Reading substitutions in a nanobody against a GerMN domain protein

The starting design is a 118-residue nanobody, modelled with its CDR3 along a helical stretch of an actinomycete GerMN domain-containing protein and its CDR1 and CDR2 against nearby strands and loops. Nothing was measured in a lab, so every structure and effect here is a computer prediction.

Target sequence: MAATAALAGCGISDAGPRNAGAPAVGGLNREGSELVRVYFLTPDGPWPATRPAPPGAGPQQALDALLGGPTAQERARGLDTALPAGSRVGVQTSAGTVDLRLPWTVAELAGAAVSQLVCTAAAAPGIPGGKPPVDVVVRVHEAGFEGSPWEVGCDETGTVVPRGHAPSG

Starting nanobody: QVQLVETGGGLVQAGGSLRLSCATSGFTSNIFISGWYRQAPGKERELVASITSDGSTRYADSVKGRFTISRDNAKNTISLEMNSLKPDDTAVYYCNIIQLNDRKNRNWGQGTQVTVSS

In silico complex, binder last:
């Protein structure tokens, strides 16, 4: 019920089923039993699905989960994806920044698929620098493009916004 | 739906200039990214230049300093000014746009042929 309040644009808020994991007590990394947010689509727009993550899961694991598509349970709840099947995105990080290396140009993707990639990357665990998702810069490197990556972010509503003059880390 | 019409191509000698124009219409929300792409015979389509809604631009290294992308929101046009053209710039040039609410890929238009003779 509270999960249907859909704080989807407000960072780490929604809960899927939760396991009774070990508590994070006394100096444990908050990511040790953390949830990963993977942006799928509802009829009303992007919506972050929450999944348990093993300790040490990072941005590559979040993007791999995204490209694997919704689980059967997530599809039964109406979640879908616009991303092509059978592809993998390369992921590298630096302080406050995620570099995505796509096997496509963005023109080959639906705009909603671009939103899924960017917002999942921005919300990924394990990005150095400890920035909240709204402050993460996502650099999108398109297939075959020998130039500057596209620099974007994901705002608190789940909308992709430009970051074209953000300082390089 | 969104309609894209590319014009301004032609035959030009190496070192010459062309200005391509892309008329856009039929979009349901603000265009987030506009871009020019090209496809030479036997090659895959590649991004040449793009411009985001805030005016930031990106260029392929092979065209940086020679090509300029711009957008005129009042006229709903995207332009590519091409200077110091080389035979390697010979291709069909296409424009495209991205609206982040779209769930389906766009079909490409016919494009406009640019041929640079040596």
């Amino acid at each position: 019920m509270a999960a249907t309040a859909a704080l989807a644009g407000c960072g780490i808020s929604d809960a899927g089923p939760r396991n009774a994991g070990a508590p994070a007590v006394g100096g444990l990394n908050r990511e040790g039993s953390e949830l990963v947010r993977v942006y799928f689509l509802t009829p009303d727009g992007p919506w972050p699905a929450t999944r348990p993550a093993p300790p040490g899961a990072g941005p590559q694991q979040a993007l791999d989960a995204l490209l694997g598509g919704p689980t059967a349970q997530e599809r039964a709840r109406g979640l879908d994806t616009a991303l092509p099947a059978g592809s993998r995105v390369g992921v590298q990080t630096s302080a406050g920044t995620v570099d995505l290396r796509l096997p496509w140009t963005v023109a080959e993707l639906a705009g909603a698929a671009v939103s899924q990639l960017v917002c999942t990357a921005a919300a990924a665990p394990g990005i150095p620098g400890g920035k909240p998702p709204v402050d993460v810069v996502v650099r999108v490197h398109e297939a075959g493009f020998e130039g500057s990556p596209w620099e974007v972010g994901c705002d608190e509503t789940g909308t992709v916004v430009p970051r074209g003059h953000a300082p390089s880390g | 739906q969104v309609q894209l019409v590319e014009t301004g191509g032609g035959l030009v000698q190496a070192g010459g200039s062309l200005r391509l124009s892309c008329a856009t219409s039929g979009f349901t929300s603000n265009i987030f990214i506009s871009g020019w792409y090209r496809q030479a015979p036997g090659k895959e389509r590649e991004l040449v230049a793009s411009i985001t809604s805030d005016g930031s631009t990106r260029y392929a290294d092979s065209v940086k300093g020679r090509f300029t992308i711009s957008r005129d929101n009042a006229k709903n046009t995207i332009s590519l000014e091409m200077n110091s053209l080389k035979p390697d710039d010979t291709a069909v040039y296409y424009c495209n746009i991205i609206q982040l609410n779209d769930r389906k890929n766009r079909n490409w238009g016919q494009g406009t042929q640019v041929t640079v003779s040596s």

Numbering is sequential along each chain, not by an antibody scheme. Nanobody F32, I33 and R58 gather around target W150, and R58 also forms a salt bridge with target E142. In CDR3, I98, L100, D102 and N105 follow the target from V106 to V114, while R103 reaches target L41 and T42. Every substitution is in the nanobody, and each mutant is compared with the parent sequence, the best design so far.

Q: What do I33P, I98V and K104H do together?

A: The mutant is expected to be a much weaker binder. In the parent, I33 touches target W150, I98 touches target V106, and K104 grazes target A110. The mutant has no reliable pose, so no one substitution can be blamed.

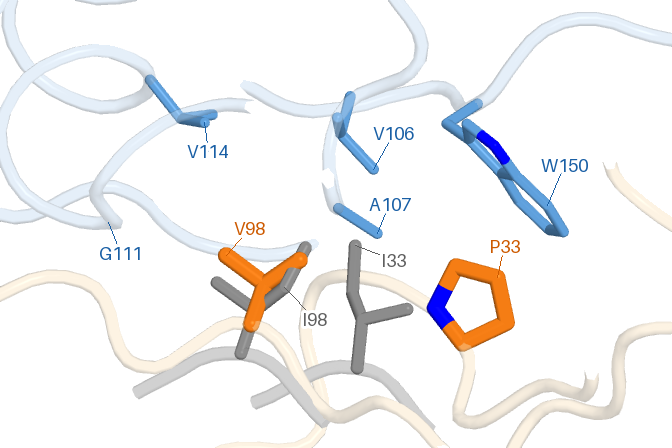
I98V and I33P with target V106 and W150; in close-ups, old side chains are gray, new ones orange and target residues blue. Only one of the repeated predictions is pictured each time, with dashes for its possible hydrogen bonds; the text follows the consensus of the predictions, so the two can differ.

Q: How does N105P, in CDR3, fare?

A: It is predicted to stabilize the complex and joins the parent sequence. N105 hydrogen-bonds to the backbone of target E108 and A110, whereas proline nestles against both and L109. A snug ring that stiffens the loop may be worth more than those bonds.

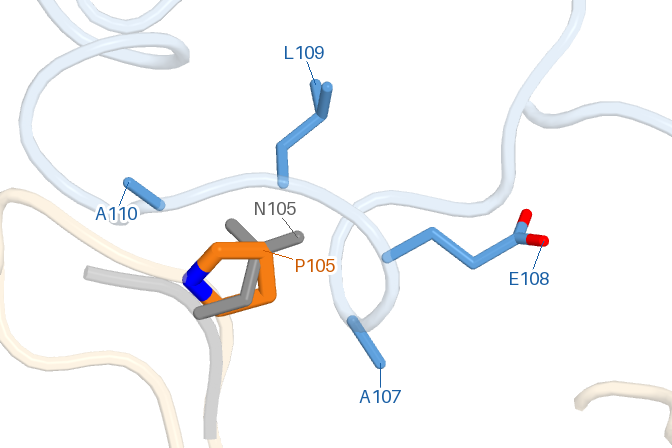
N105P with target E108, L109 and A110.

Q: What is the effect of S56G, in CDR2?

A: The prediction is about unchanged, and the parent stays. Serine only brushes target G164 and glycine makes no lasting contact, so there seems little to lose.

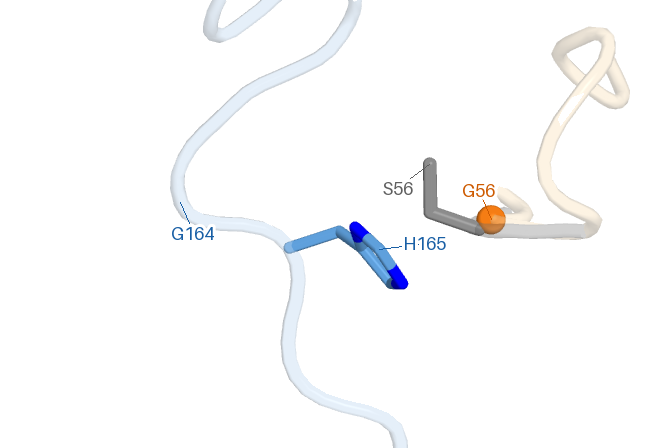
S56G with target G164 and H165.

Q: What about S56T, L100F and R103K?

A: The calculation strongly disfavors them. T56 remains peripheral, and K103 keeps the hydrogen bond to target T42 but leaves L41. F100 adds target V114 and S115 but loses leucine's backbone bond to target A112. Nanobody F32 also loses target W150, V152 and V160, suggesting a wider disturbance.

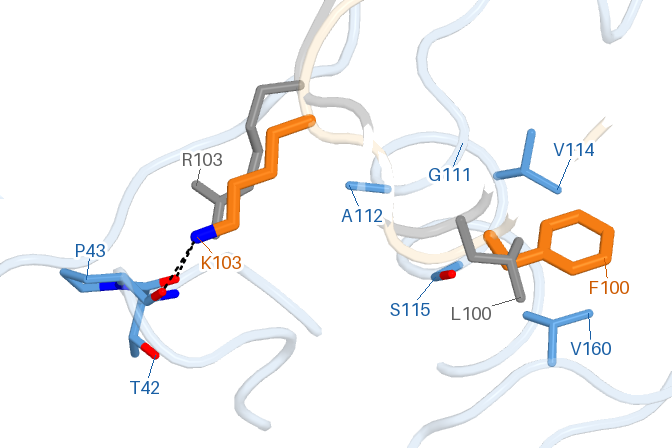
R103K and L100F with target T42, A112, V114 and V160.

Q: How do F32L and N101F compare with the parent?

A: They come out ahead in the prediction, and both are carried forward. In CDR1, leucine keeps target W150 and V160 but gives up V152, V161 and P162. Neither residue at 101 holds a steady contact, so the contacts do not explain the gain.

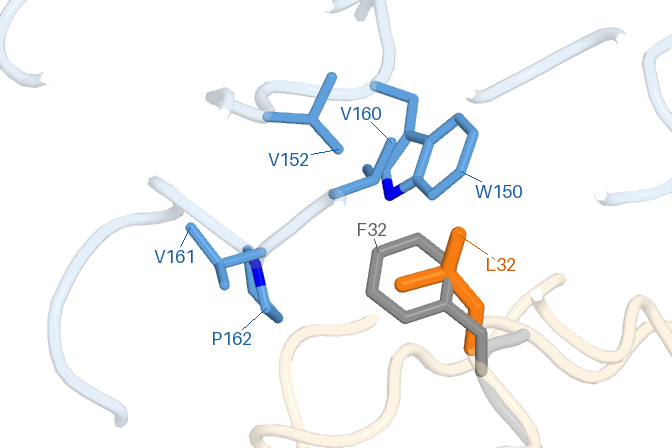
F32L with target W150, V152, V160 and P162.

Q: What follows from L32V, N96V and R103L?

A: They are expected to hurt greatly. The parent's L32 meets target W150 and V160, N96 skims target A107, and R103 bonds to target T42. No trustworthy pose emerges to show which change matters.

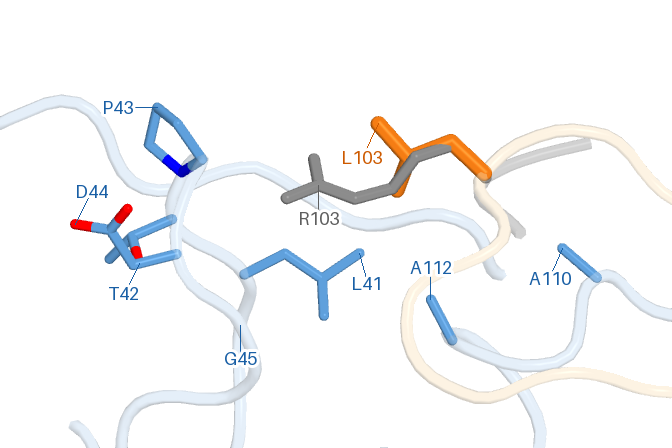
R103L with target L41 and T42.

Q: What does I98F do in CDR3?

A: It is predicted to destabilize the complex severely. Isoleucine rests on target V106 and A107; phenylalanine reaches V106, G111 and V114. The backbone bonds from nanobody D61 to target E146 and nanobody L100 to target A112 disappear, so the bulky ring probably shifts the binder.

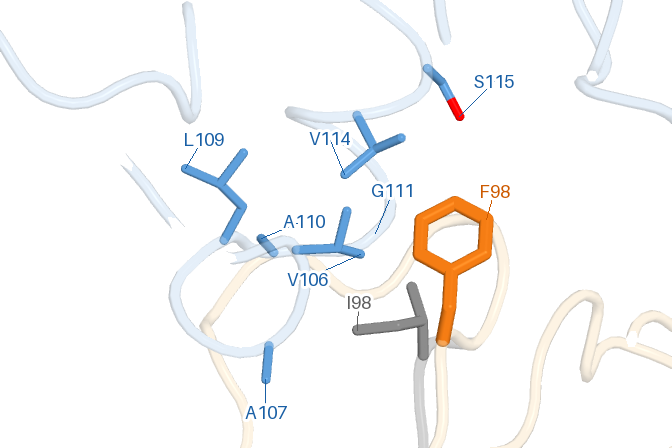
I98F with target V106, A107, G111 and V114.

Q: How do I33L, S53F and R58Y fare?

A: This mutant falls far behind in the prediction. F53 gains contact with target P162 and R163, but L33 leaves target W150. Y58 loses all of arginine's contacts, including the salt bridge to target E142. That loss is a plausible cause, though it is not isolated.

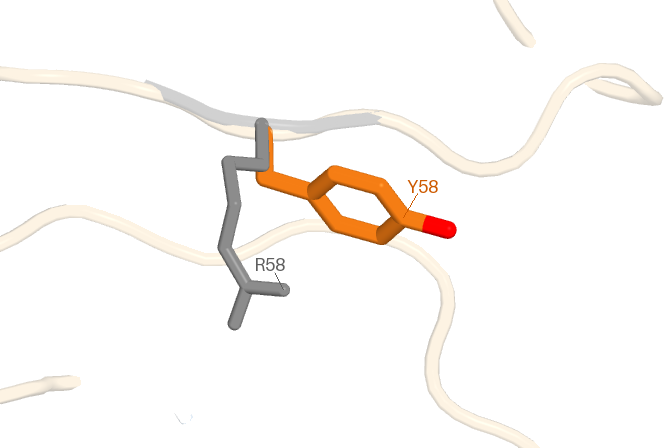
R58Y, with the parent laid onto the mutant's pose and no target residues drawn.

Q: What about T52F, D54V and Y59F, all in CDR2?

A: A much weaker binder is expected. F52 spreads from target W150 to V152 and P162, V54 stays on P162, and F59 loses tyrosine's faint contacts. Nanobody L32 comes off W150, perhaps crowded by the new ring, and D61 loses its bond to target E146.

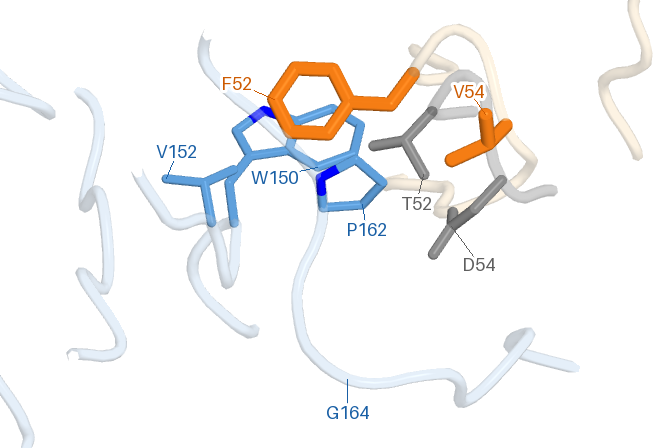
T52F and D54V with target W150, V152 and P162.

Q: What is the effect of L100N?

A: The calculation disfavors it. Leucine lies against target V160 and bonds through its backbone to target A112; asparagine instead hydrogen-bonds to the V160 backbone. A polar amide seems a poor replacement for that hydrophobic contact.

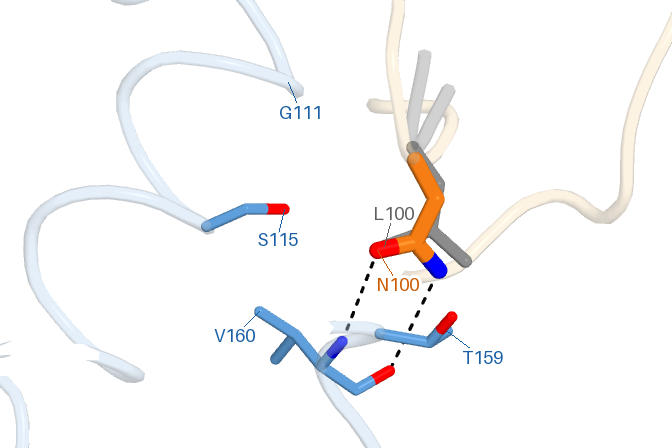
L100N with target T159 and V160.

Q: What do L32I, R58I and R103T do?

A: They are predicted to destabilize the complex greatly, leaving no dependable pose. The parent's L32 and R58 both contact target W150, and R103 holds target T42. Isoleucine cannot make the salt bridge to target E142, but its share of the damage is unknown.

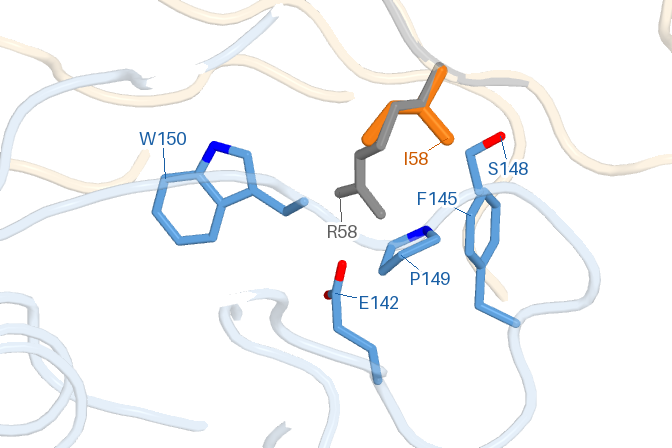
R58I with target E142, F145 and W150, the mutant laid onto the parent's pose.

Q: How does P105G fare?

A: It is expected to hurt badly. Proline's fit against target E108, L109 and A110 shrinks to a glancing touch of A110, and backbone bonds to target A112 and E146 vanish. Flexible glycine probably supplies neither proline's shape nor asparagine's side-chain bonds.

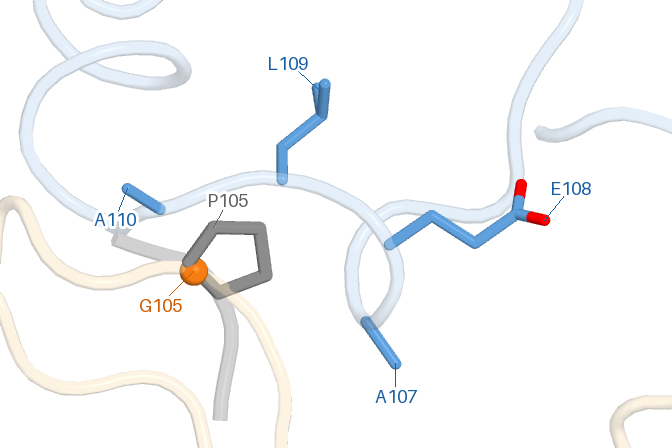
P105G with target E108, L109 and A110.

Q: What about S53Y and Y59H?

A: The calculation finds little difference, so neither is kept. Y53 leans on target P162 more than serine does, while H59, like tyrosine, only skims target F145 to G147. Both positions appear peripheral.

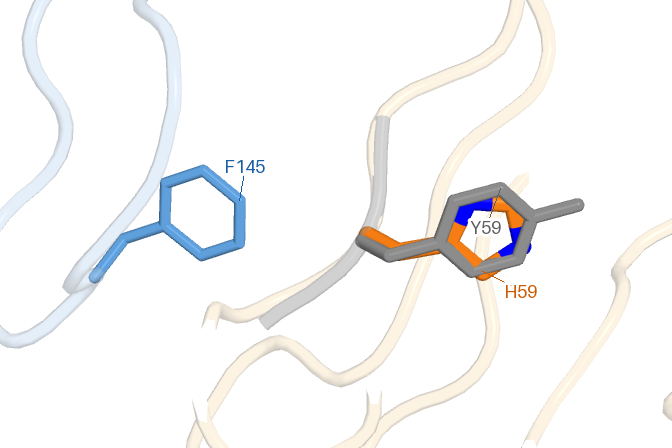
Y59H with target F145.

Q: What do I98V, D102S and R106S do in CDR3?

A: The mutant is expected to be a stronger binder and becomes the parent sequence. V98 keeps target V106 but leaves A107. S102 retains the backbone bonds to target G111 and A112 and adds a side-chain bond to G111, while position 106 stays without steady contact. The extra bond may help, but the credit cannot be divided.

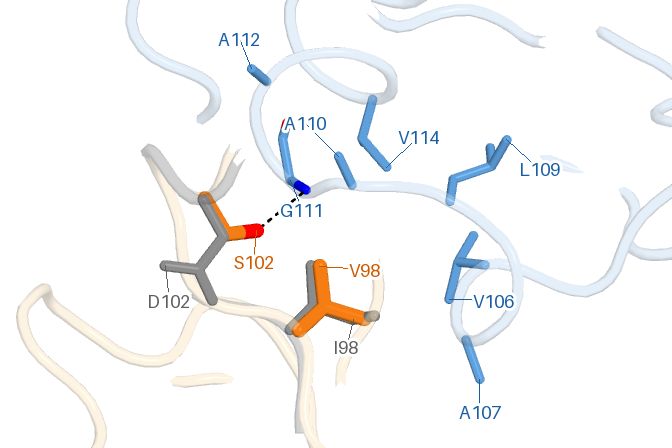
I98V and D102S with target V106, G111 and A112.

Q: How do R58N and K104M compare?

A: They come out behind in the prediction. N58 keeps target F145, W150 and S148 and adds a bond to P149, but loses the salt bridge to E142. Position 104 still just grazes target A110, so the missing charge is the likelier cause.

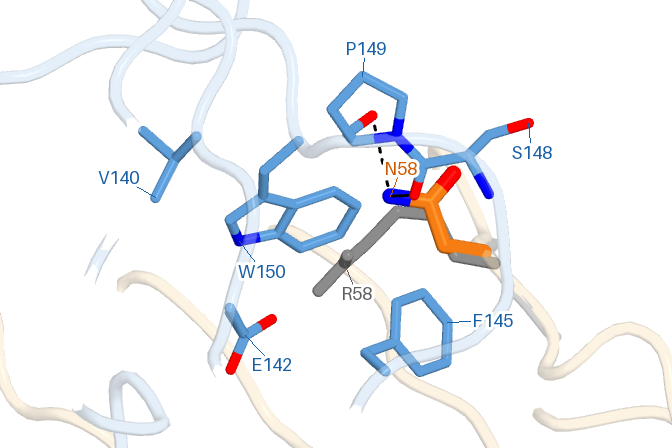
R58N with target E142, F145, S148 and W150.

Q: What follows from S53R, N96D and R103G?

A: The calculation heavily disfavors them. New charges replace S53, near target P162, and N96, against target A107, while glycine removes the side chain that reaches target L41. With no credible pose, the cause stays open.

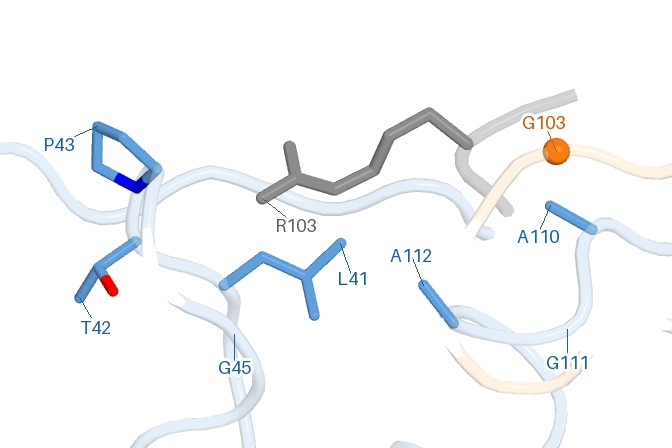
R103G with target L41 and T42, the mutant laid onto the parent's pose.

Q: What does K104E do alone?

A: It is predicted to be about neutral and is not kept. Either side chain only brushes target A110, which may be why reversing the charge matters so little.

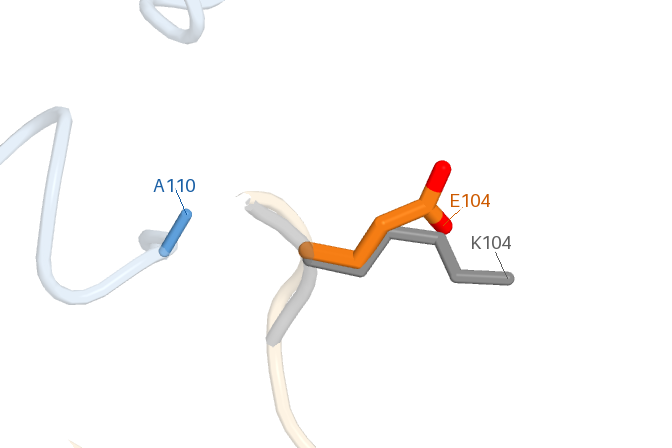
K104E with target A110.

Q: And R103T together with K104E?

A: Predicted binding hardly changes, and the parent stays. T103 gives up target L41 and T42 and merely skims A82 and A110; E104 remains marginal. Arginine at 103 thus looks dispensable here, although earlier mutants that replace it fare badly.

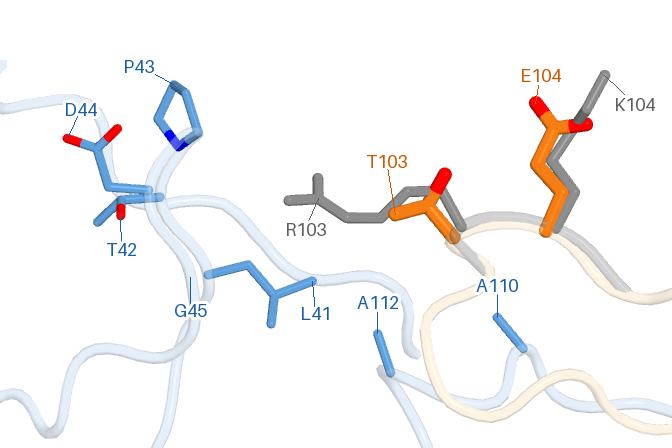
R103T and K104E with target L41, T42 and A110.

The best design carries F32L, I98V, N101F, D102S, N105P and R106S. It comes out far ahead of the start in the prediction, with a confidently modelled interface.

Final nanobody: QVQLVETGGGLVQAGGSLRLSCATSGFTSNILISGWYRQAPGKERELVASITSDGSTRYADSVKGRFTISRDNAKNTISLEMNSLKPDDTAVYYCNIVQLFSRKPSNWGQGTQVTVSS

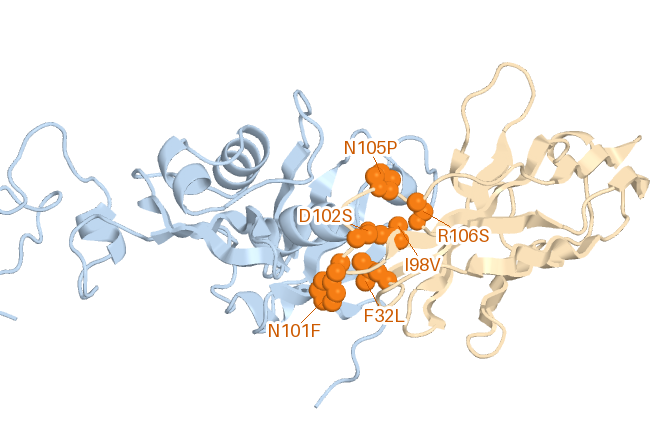
The final complex, with the target pale blue, the nanobody pale orange and side chains that differ from the start as orange spheres.

The predictions favor a binder that covers two patches. Around target W150, they favor hydrophobic L32 and I33, a small T52, and arginine at 58 to pair with target E142, with nanobody D61 bonding to the backbone of target E146. Much of this evidence comes from combined substitutions.

Along target V106 to A112, they favor proline at nanobody position 105, valine or isoleucine at 98, and a residue such as serine at 102 that bonds to the target backbone. Nearby position 100 does better with leucine than asparagine. Nanobody positions 56 and 104 appear tolerant, as can 53, 59 and 103. The changes to avoid are a bulky ring at 98, a polar amide at 100, glycine at 105 and, probably, loss of the positive charge at 58.